Fitting a nanobody to a tetratricopeptide repeat protein

How can a binder cover greasy side chains while satisfying the charged ones beside them? This site on a tetratricopeptide repeat protein poses that problem, with leucine, isoleucine and alanine lying among aspartates and glutamates on a mostly helical surface. All structures and binding outcomes here are computer predictions, not measurements.

The target sequence, possibly one domain of the protein: MRPAFLTAARLLQRGRESAIEGNDQEAVREYNQALQLLRSLPPERTRDVLLAHTHLAYYQTLALDNRGVAQEHLHLGISYARSTRDPLARAIAEECLSGLDIAL

The starting nanobody: QVQLVESGGGVVQPGRSLRLSCAASGFTGTIIGEGWYRQAPGKQRELVASIKGPGGVTNYADSVKGRFTISRDNSKNTMYLQMNSLKPEDTAVYYCAKQPRRSPLSRFYWGQGTQVTVSS

A model of the two together, with the target as the first chain:
């Protein structure tokens, strides 16, 4: 595994932990660092799986407080989940979609 | 089975107060984030207030800062919105939402809404 993928995975995990603490600004900073690193790499499945998970985590973190920005990340997360066919990313994407407008 | 039930809405005059409640049942894990949204006719649903994490980190829409207070009682699985100094612009259907901690499959749950009408 490339060291860059380990770094991006670690940033993603730290972002998720920050979000659980309610620290959205720190979580977003960590996701943005992961995305910047991943986008600098040549396309390959492992990179695109990490992009899917990072965008979906970004959505999940901001969906409550900033729906517009969150929806942009949901779209990208779905796109990468579908193109990679990653089972876990696809499951997360479908769960996010099923919860969008249940109150209306 | 997850359920969120809002209560406390009504019709009030400007300057008065209301307290909304959101009672939750059927959650099996920790709640990492929860909040109140509102939607006026013809407008998009907007955030009013949220409370996140074990330390209770709050966030408020600029239009309600200083007038509204979000709180929660985890022992009762209930979230509250204290709405003071109500204005006609606060007229909307108010929804509660909760985000359980279950990662990676966490999702939001929404209530059915409670009407708040502020009129002269």
């Amino acid at each position: 595994m490339r060291p860059a993928f380990l770094t991006a995975a670690r940033l993603l995990q730290r972002g998720r932990e920050s979000a659980i603490e309610g620290n959205d600004q720190e979580a977003v900073r960590e996701y943005n660092q992961a995305l910047q690193l991943l986008r600098s790499l040549p396309p390959e499945r492992t990179r695109d799986v990490l992009l899917a998970h990072t965008h979906l985590a970004y959505y999940q973190t901001l969906a409550l407080d900033n729906r517009g920005v969150a929806q942009e990340h949901l779209h990208l997360g779905i796109s990468y989940a579908r193109s990679t066919r990653d089972p876990l990313a696809r499951a997360i994407a479908e769960e996010c979609l099923s919860g969008l407008d249940i109150a209306l | 089975q997850v359920q969120l039930v809002e209560s406390g809405g009504g019709v009030v005059q400007p300057g008065r107060s209301l307290r909304l409640s959101c009672a939750a049942s059927g959650f099996t894990g920790t709640i990492i984030g929860e909040g109140w949204y509102r939607q006026a006719p013809g407008k998009q649903r907007e955030l009013v207030a949220s409370i996140k994490g074990p330390g209770g980190v709050t966030n408020y829409a600029d239009s309600v800062k200083g007038r509204f207070t979000i709180s929660r009682d985890n022992s009762k699985n209930t979230m509250y919105l204290q709405m003071n100094s109500l204005k006609p612009e606060d007229t909307a259907v108010y929804y509660c939402a909760k985000q359980p901690r279950r990662s990676p499959l966490s999702r939001f749950y929404w209530g059915q809404g409670t009407q708040v009408t502020v009129s002269s």

Numbering runs sequentially along each chain. Every mutation is in the binder, whose framework carries the loops CDR1, CDR2 and CDR3. Each mutant is made from and compared with the incumbent, the best design so far.

Problem. What happens when G53F puts an aromatic ring into CDR2?

Solution. The mutation is predicted to be very harmful. Binder G53 only grazes target I20, E21 and G22, and the mutant cannot be placed reliably on the target. The ring may lack room, or the loop may need glycine's flexibility.

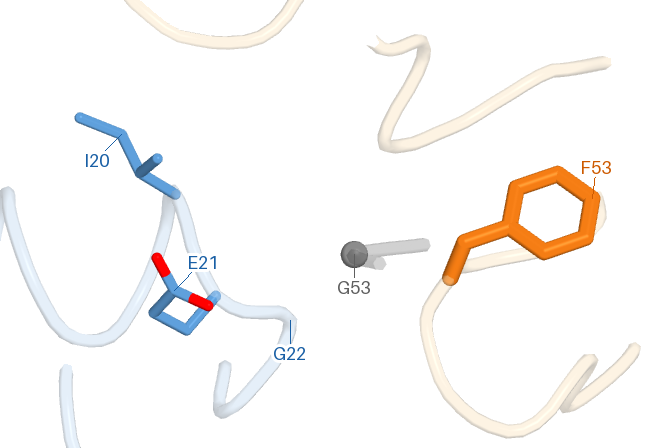
G53F beside target I20, E21 and G22, with the old side chain gray, the new one orange and target residues blue. In every panel, a dashed line is a polar contact in that particular model; only those that persist from model to model count as bonds in the text.

Problem. How does the binder fare with S50Y in CDR2 and A97F in CDR3?

Solution. Predicted affinity is far lower. In the incumbent, S50 hydrogen-bonds to target D65 and A97 lightly touches target L64, whereas the mutant has no dependable pose. Either new ring could crowd this patch, so the blame cannot be assigned.

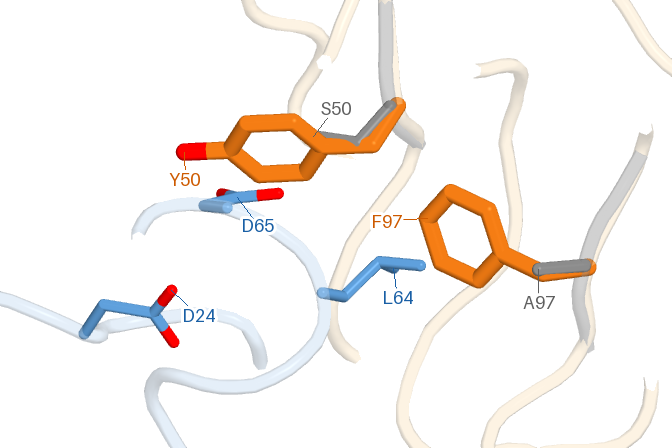
S50Y and A97F laid onto the incumbent's pose, with target D24, L64 and D65.

Problem. What does G53S, which adds a small polar side chain to CDR2, do?

Solution. It is computed to be strongly unfavorable. The light contact with target I20, E21 and G22 again gives way to an uncertain pose. Since even serine is costly, the position probably needs glycine's backbone angles or its lack of a side chain.

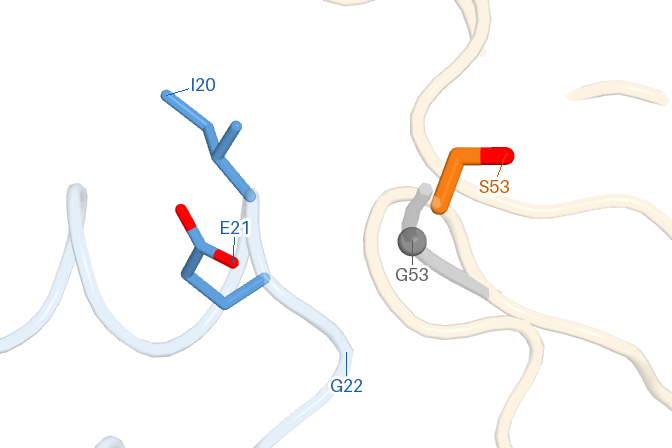
G53S laid onto the incumbent's pose, with target I20, E21 and G22.

Problem. What follows from P54L, next door in CDR2?

Solution. Predicted affinity is lower. Binder P54 rests against target E21, while leucine only brushes I20 and E21. Binder N59 also loses its hydrogen bond to target D65, and binder W110 its packing against target A103. Leucine may seat the loop less snugly.

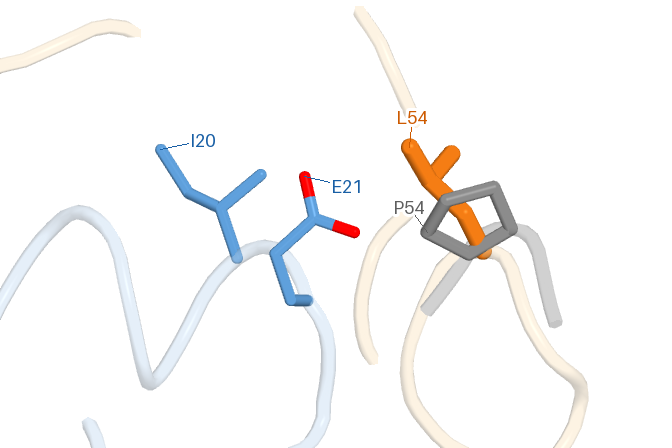
P54L with target I20 and E21.

Problem. What is the effect of R101K and S103A together in CDR3?

Solution. The pair is predicted to be harmless but brings no gain, and is not kept. Lysine lies against target I20 as arginine does, and binder position 103 has no steady contact either way. Binder R107 loses its salt bridge to target E95, apparently at little cost.

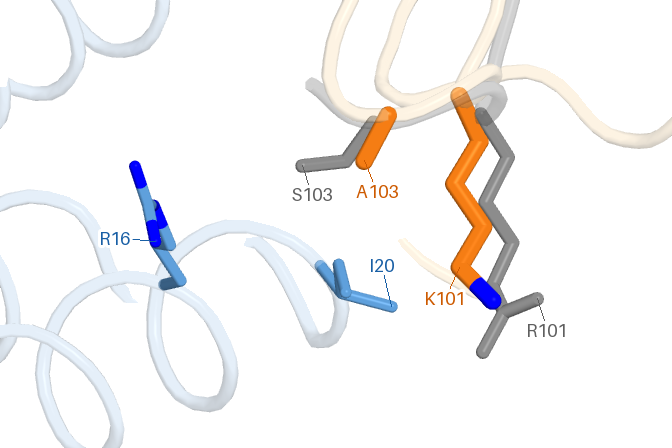
R101K and S103A with target R16 and I20.

Problem. What comes of shortening a CDR1 side chain with I32V?

Solution. Predicted affinity is about the same, and the incumbent stays. Binder I32 skims target I20, while valine makes no lasting contact, and binder W110 no longer packs against target A103. Both contacts seem to contribute little.

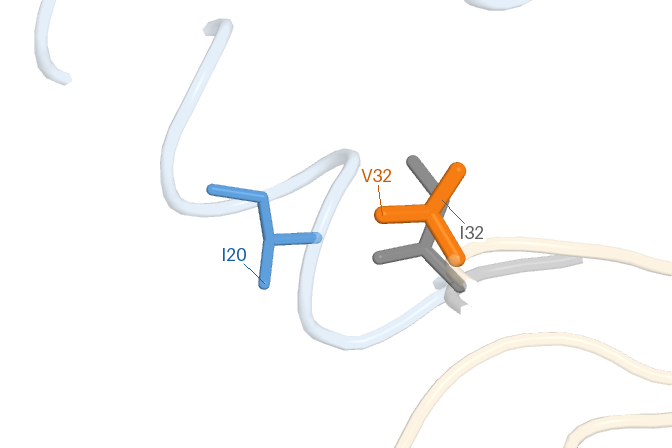
I32V with target I20.

Problem. How does a mutant with V57A in CDR2 and S106K in CDR3 compare?

Solution. It is computed to be highly unfavorable. Binder V57 grazes target E21 and G22, and binder S106 grazes target Q60 and E95, but the mutant has no reliable placement. Lysine might seem suited to a nearby glutamate, yet its bulk or the loss of valine may outweigh any attraction.

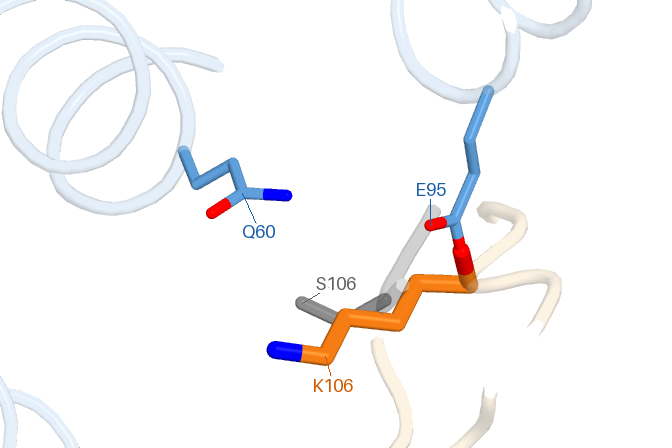
S106K with target Q60 and E95.

Problem. What does R107H in CDR3 change?

Solution. It is predicted to be harmless, though no improvement, so R107 stays. Arginine packs against target E95, forms a salt bridge with it and hydrogen-bonds to target S98, while histidine merely brushes target G99. Such polar contacts may repay little more than the cost of displacing water.

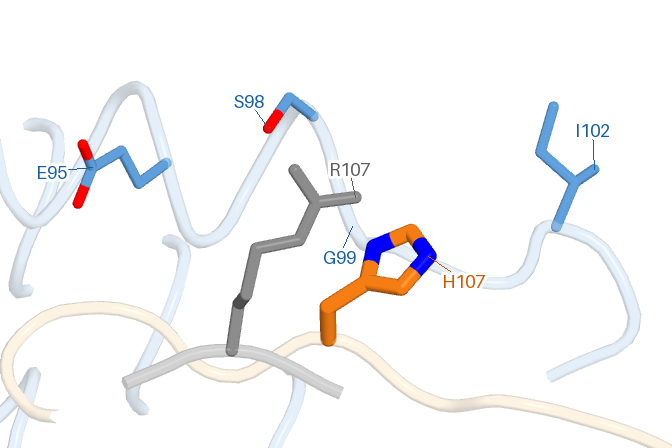
R107H with target E95, S98, G99 and I102.

Problem. What happens with G35Y at the end of CDR1?

Solution. The mutation is predicted to be harmful. Binder G35 has no steady target contact, and the mutant's pose is uncertain, so contacts do not explain the result. The ring may disturb neighboring binder side chains.

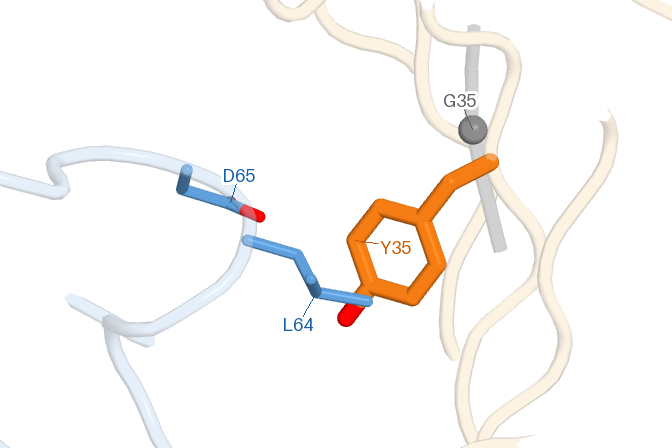
G35Y with target L64 and D65.

Problem. How does L105F, an aliphatic-to-aromatic swap in CDR3, fare?

Solution. It is predicted to be helpful, and the mutant becomes the incumbent. Leucine packs against target A91 and I92, and phenylalanine reaches E95 as well, its broad face probably covering more of the helix.

Elsewhere, binder R45 gains a salt bridge to target D101, the backbone of binder S106 hydrogen-bonds to target E95, and binder R107 hydrogen-bonds to the backbone of target S98. The R107 salt bridge to target E95 disappears, as does the packing of binder W110 against target A103.

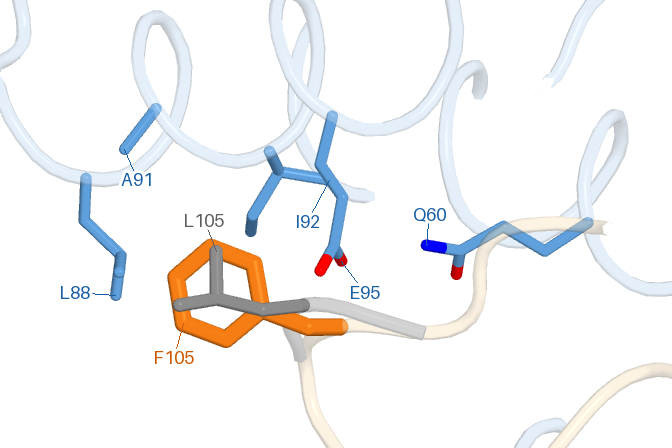
L105F with target Q60, L88, A91, I92 and E95.

Problem. With F105 in place, what do S50Y in CDR2 and R102Y in CDR3 do?

Solution. Predicted affinity is much lower, with no trustworthy pose. Binder S50 sits against target L64 and hydrogen-bonds to D65, while binder R102 has no steady partner. Suspicion falls on S50Y, shared with an earlier unfavorable pair, but neither mutant isolates it.

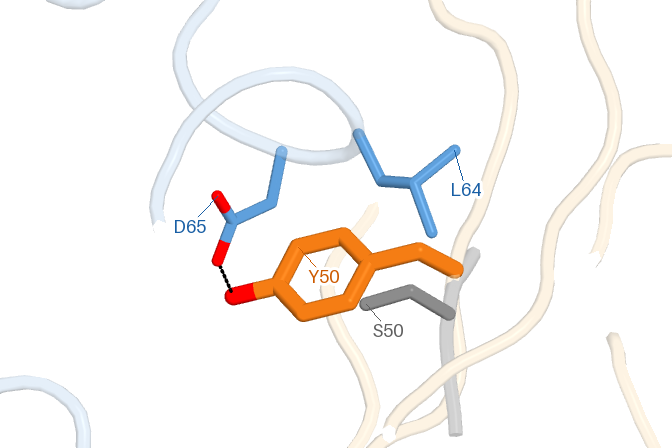
S50Y with target L64 and D65.

Problem. What if R102Y is paired with G33E in CDR1?

Solution. This pair is computed to be very unfavorable. Binder G33 lightly touches target L64, binder R102 has no lasting contact, and the mutant cannot be placed with confidence. Burying a charge beside leucine could be costly, but R102Y may also be responsible.

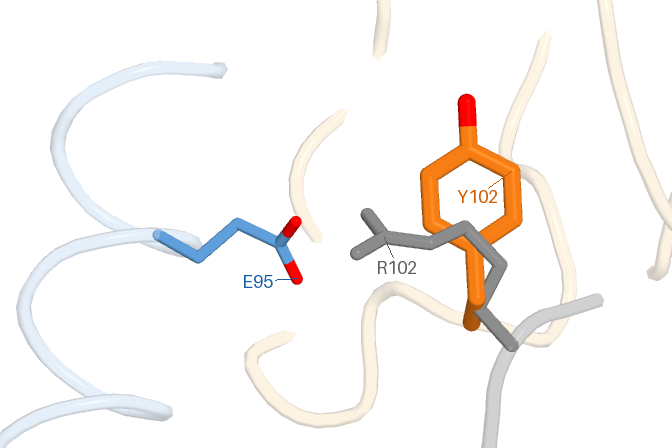
R102Y laid onto the incumbent's pose, with target E95.

Problem. What does S50E in CDR2 do by itself?

Solution. It is predicted to be severely harmful. Serine fits against target L64 and hydrogen-bonds to D65, whereas glutamate leaves the pose unresolved. A carboxylate would likely repel D65, and the tyrosine mutants are consistent with a size limit too.

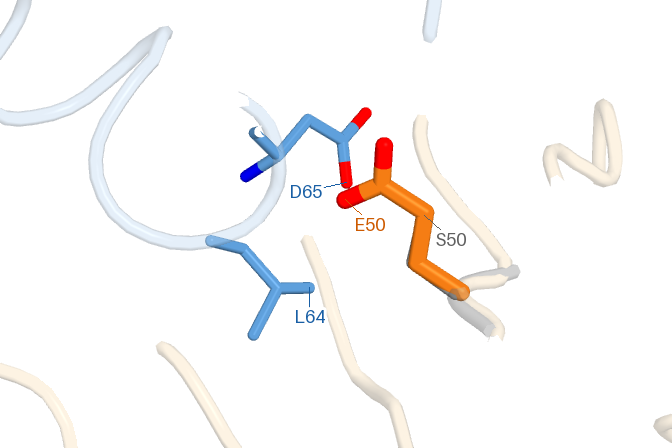
S50E laid onto the incumbent's pose, with target L64 and D65.

Problem. How does G53F in CDR2 behave now that the binder carries F105?

Solution. Predicted affinity is again far lower. Glycine still skims target I20, E21 and G22, and phenylalanine again yields no reliable pose. The change in CDR3 apparently does nothing to relax this constraint.

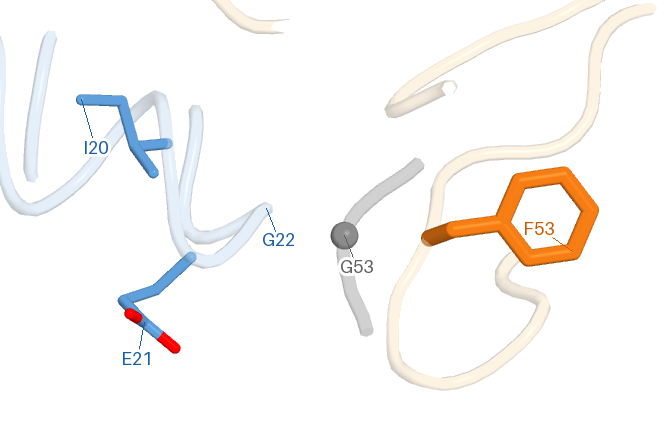
G53F with target I20, E21 and G22.

Problem. What results when R101Y trades a charge for a ring in CDR3?

Solution. The mutation is computed to be favorable and is carried forward. Both side chains lie against target I20, so the contacts alone do not explain the gain. Since lysine, tested alongside S103A, behaves much like arginine, a neutral ring may suit this isoleucine better than a flexible cation does.

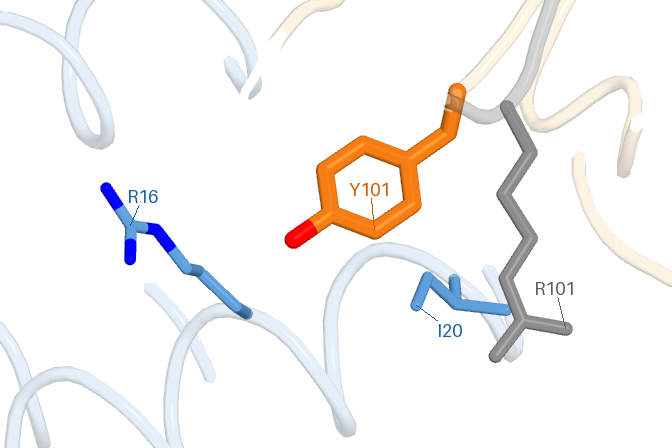
R101Y with target R16 and I20.

Problem. What do I32L in CDR1 and P54S in CDR2 do together?

Solution. Predicted affinity is higher, making this mutant the incumbent. Binder I32 by now packs against target I20, and leucine extends that contact to A19 and Q60. Where binder P54 rests on target E21, S54 forms a backbone-to-backbone hydrogen bond with target I20.

Binder G55 gains a similar bond with target E21, binder V57 settles against target G22, and binder F105 reaches target L88. Binder Y37 loses its hydrogen bond to the backbone of target A63, and binder K52 its packing against target D24.

Replacing proline frees a backbone NH, but so does the unfavorable P54L, so serine's small size or polarity may matter. Neither mutation is tested alone, so the credit belongs to the pair.

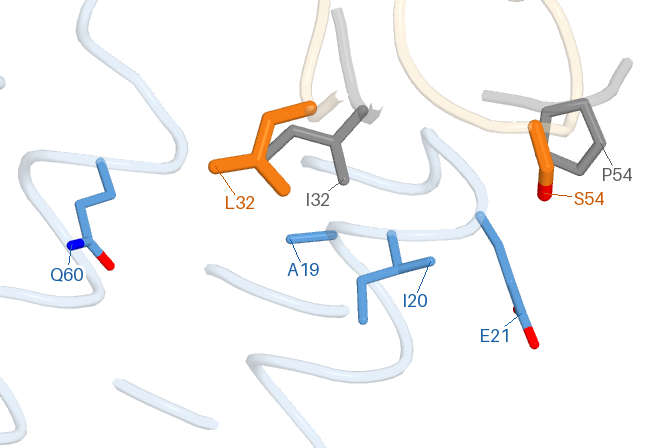
I32L and P54S with target A19, I20, E21 and Q60.

The best design overall carries I32L, P54S, R101Y and L105F. Its interface is modelled with confidence, and its predicted affinity is far higher than that of the starting nanobody.

The final sequence: QVQLVESGGGVVQPGRSLRLSCAASGFTGTILGEGWYRQAPGKQRELVASIKGSGGVTNYADSVKGRFTISRDNSKNTMYLQMNSLKPEDTAVYYCAKQPYRSPFSRFYWGQGTQVTVSS

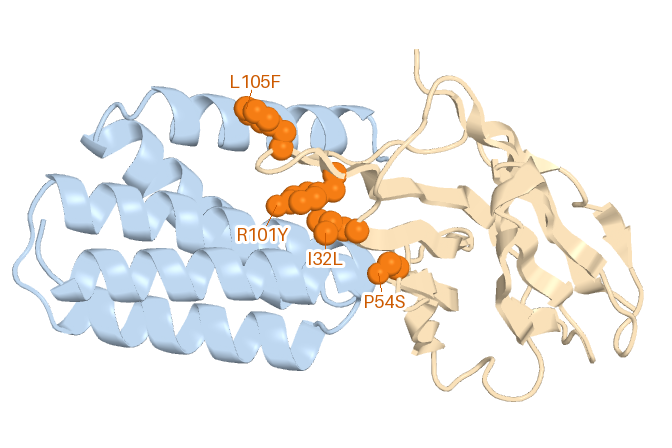
The whole final complex, with the target pale blue, the binder pale orange and the side chains changed by I32L, P54S, R101Y and L105F as orange spheres.

The predictions favor aromatic side chains over this target's hydrophobic patches, with binder F105 on target L88, A91 and I92, and binder Y101 on target I20. They also favor leucine at binder position 32 together with serine at 54, a combination in which CDR2 meets the backbone of target I20 and E21.

Around target L64 and D65, the modelled interface rests on binder Y37, L47, S50, K52, N59 and F108, with K52 also pairing with target D24. Binder Q99 and P104 hydrogen-bond to target Q60. Of these binder positions only 50 is varied, and it appears to need a small hydrogen-bond donor. The salt bridge from binder R107 looks dispensable.

The predictions favor keeping glycine at binder positions 53 and 35, and avoiding glutamate at 50 and leucine at 54. S50Y, A97F, G33E, R102Y, V57A and S106K also call for caution, although each is computed to be unfavorable only as part of a pair.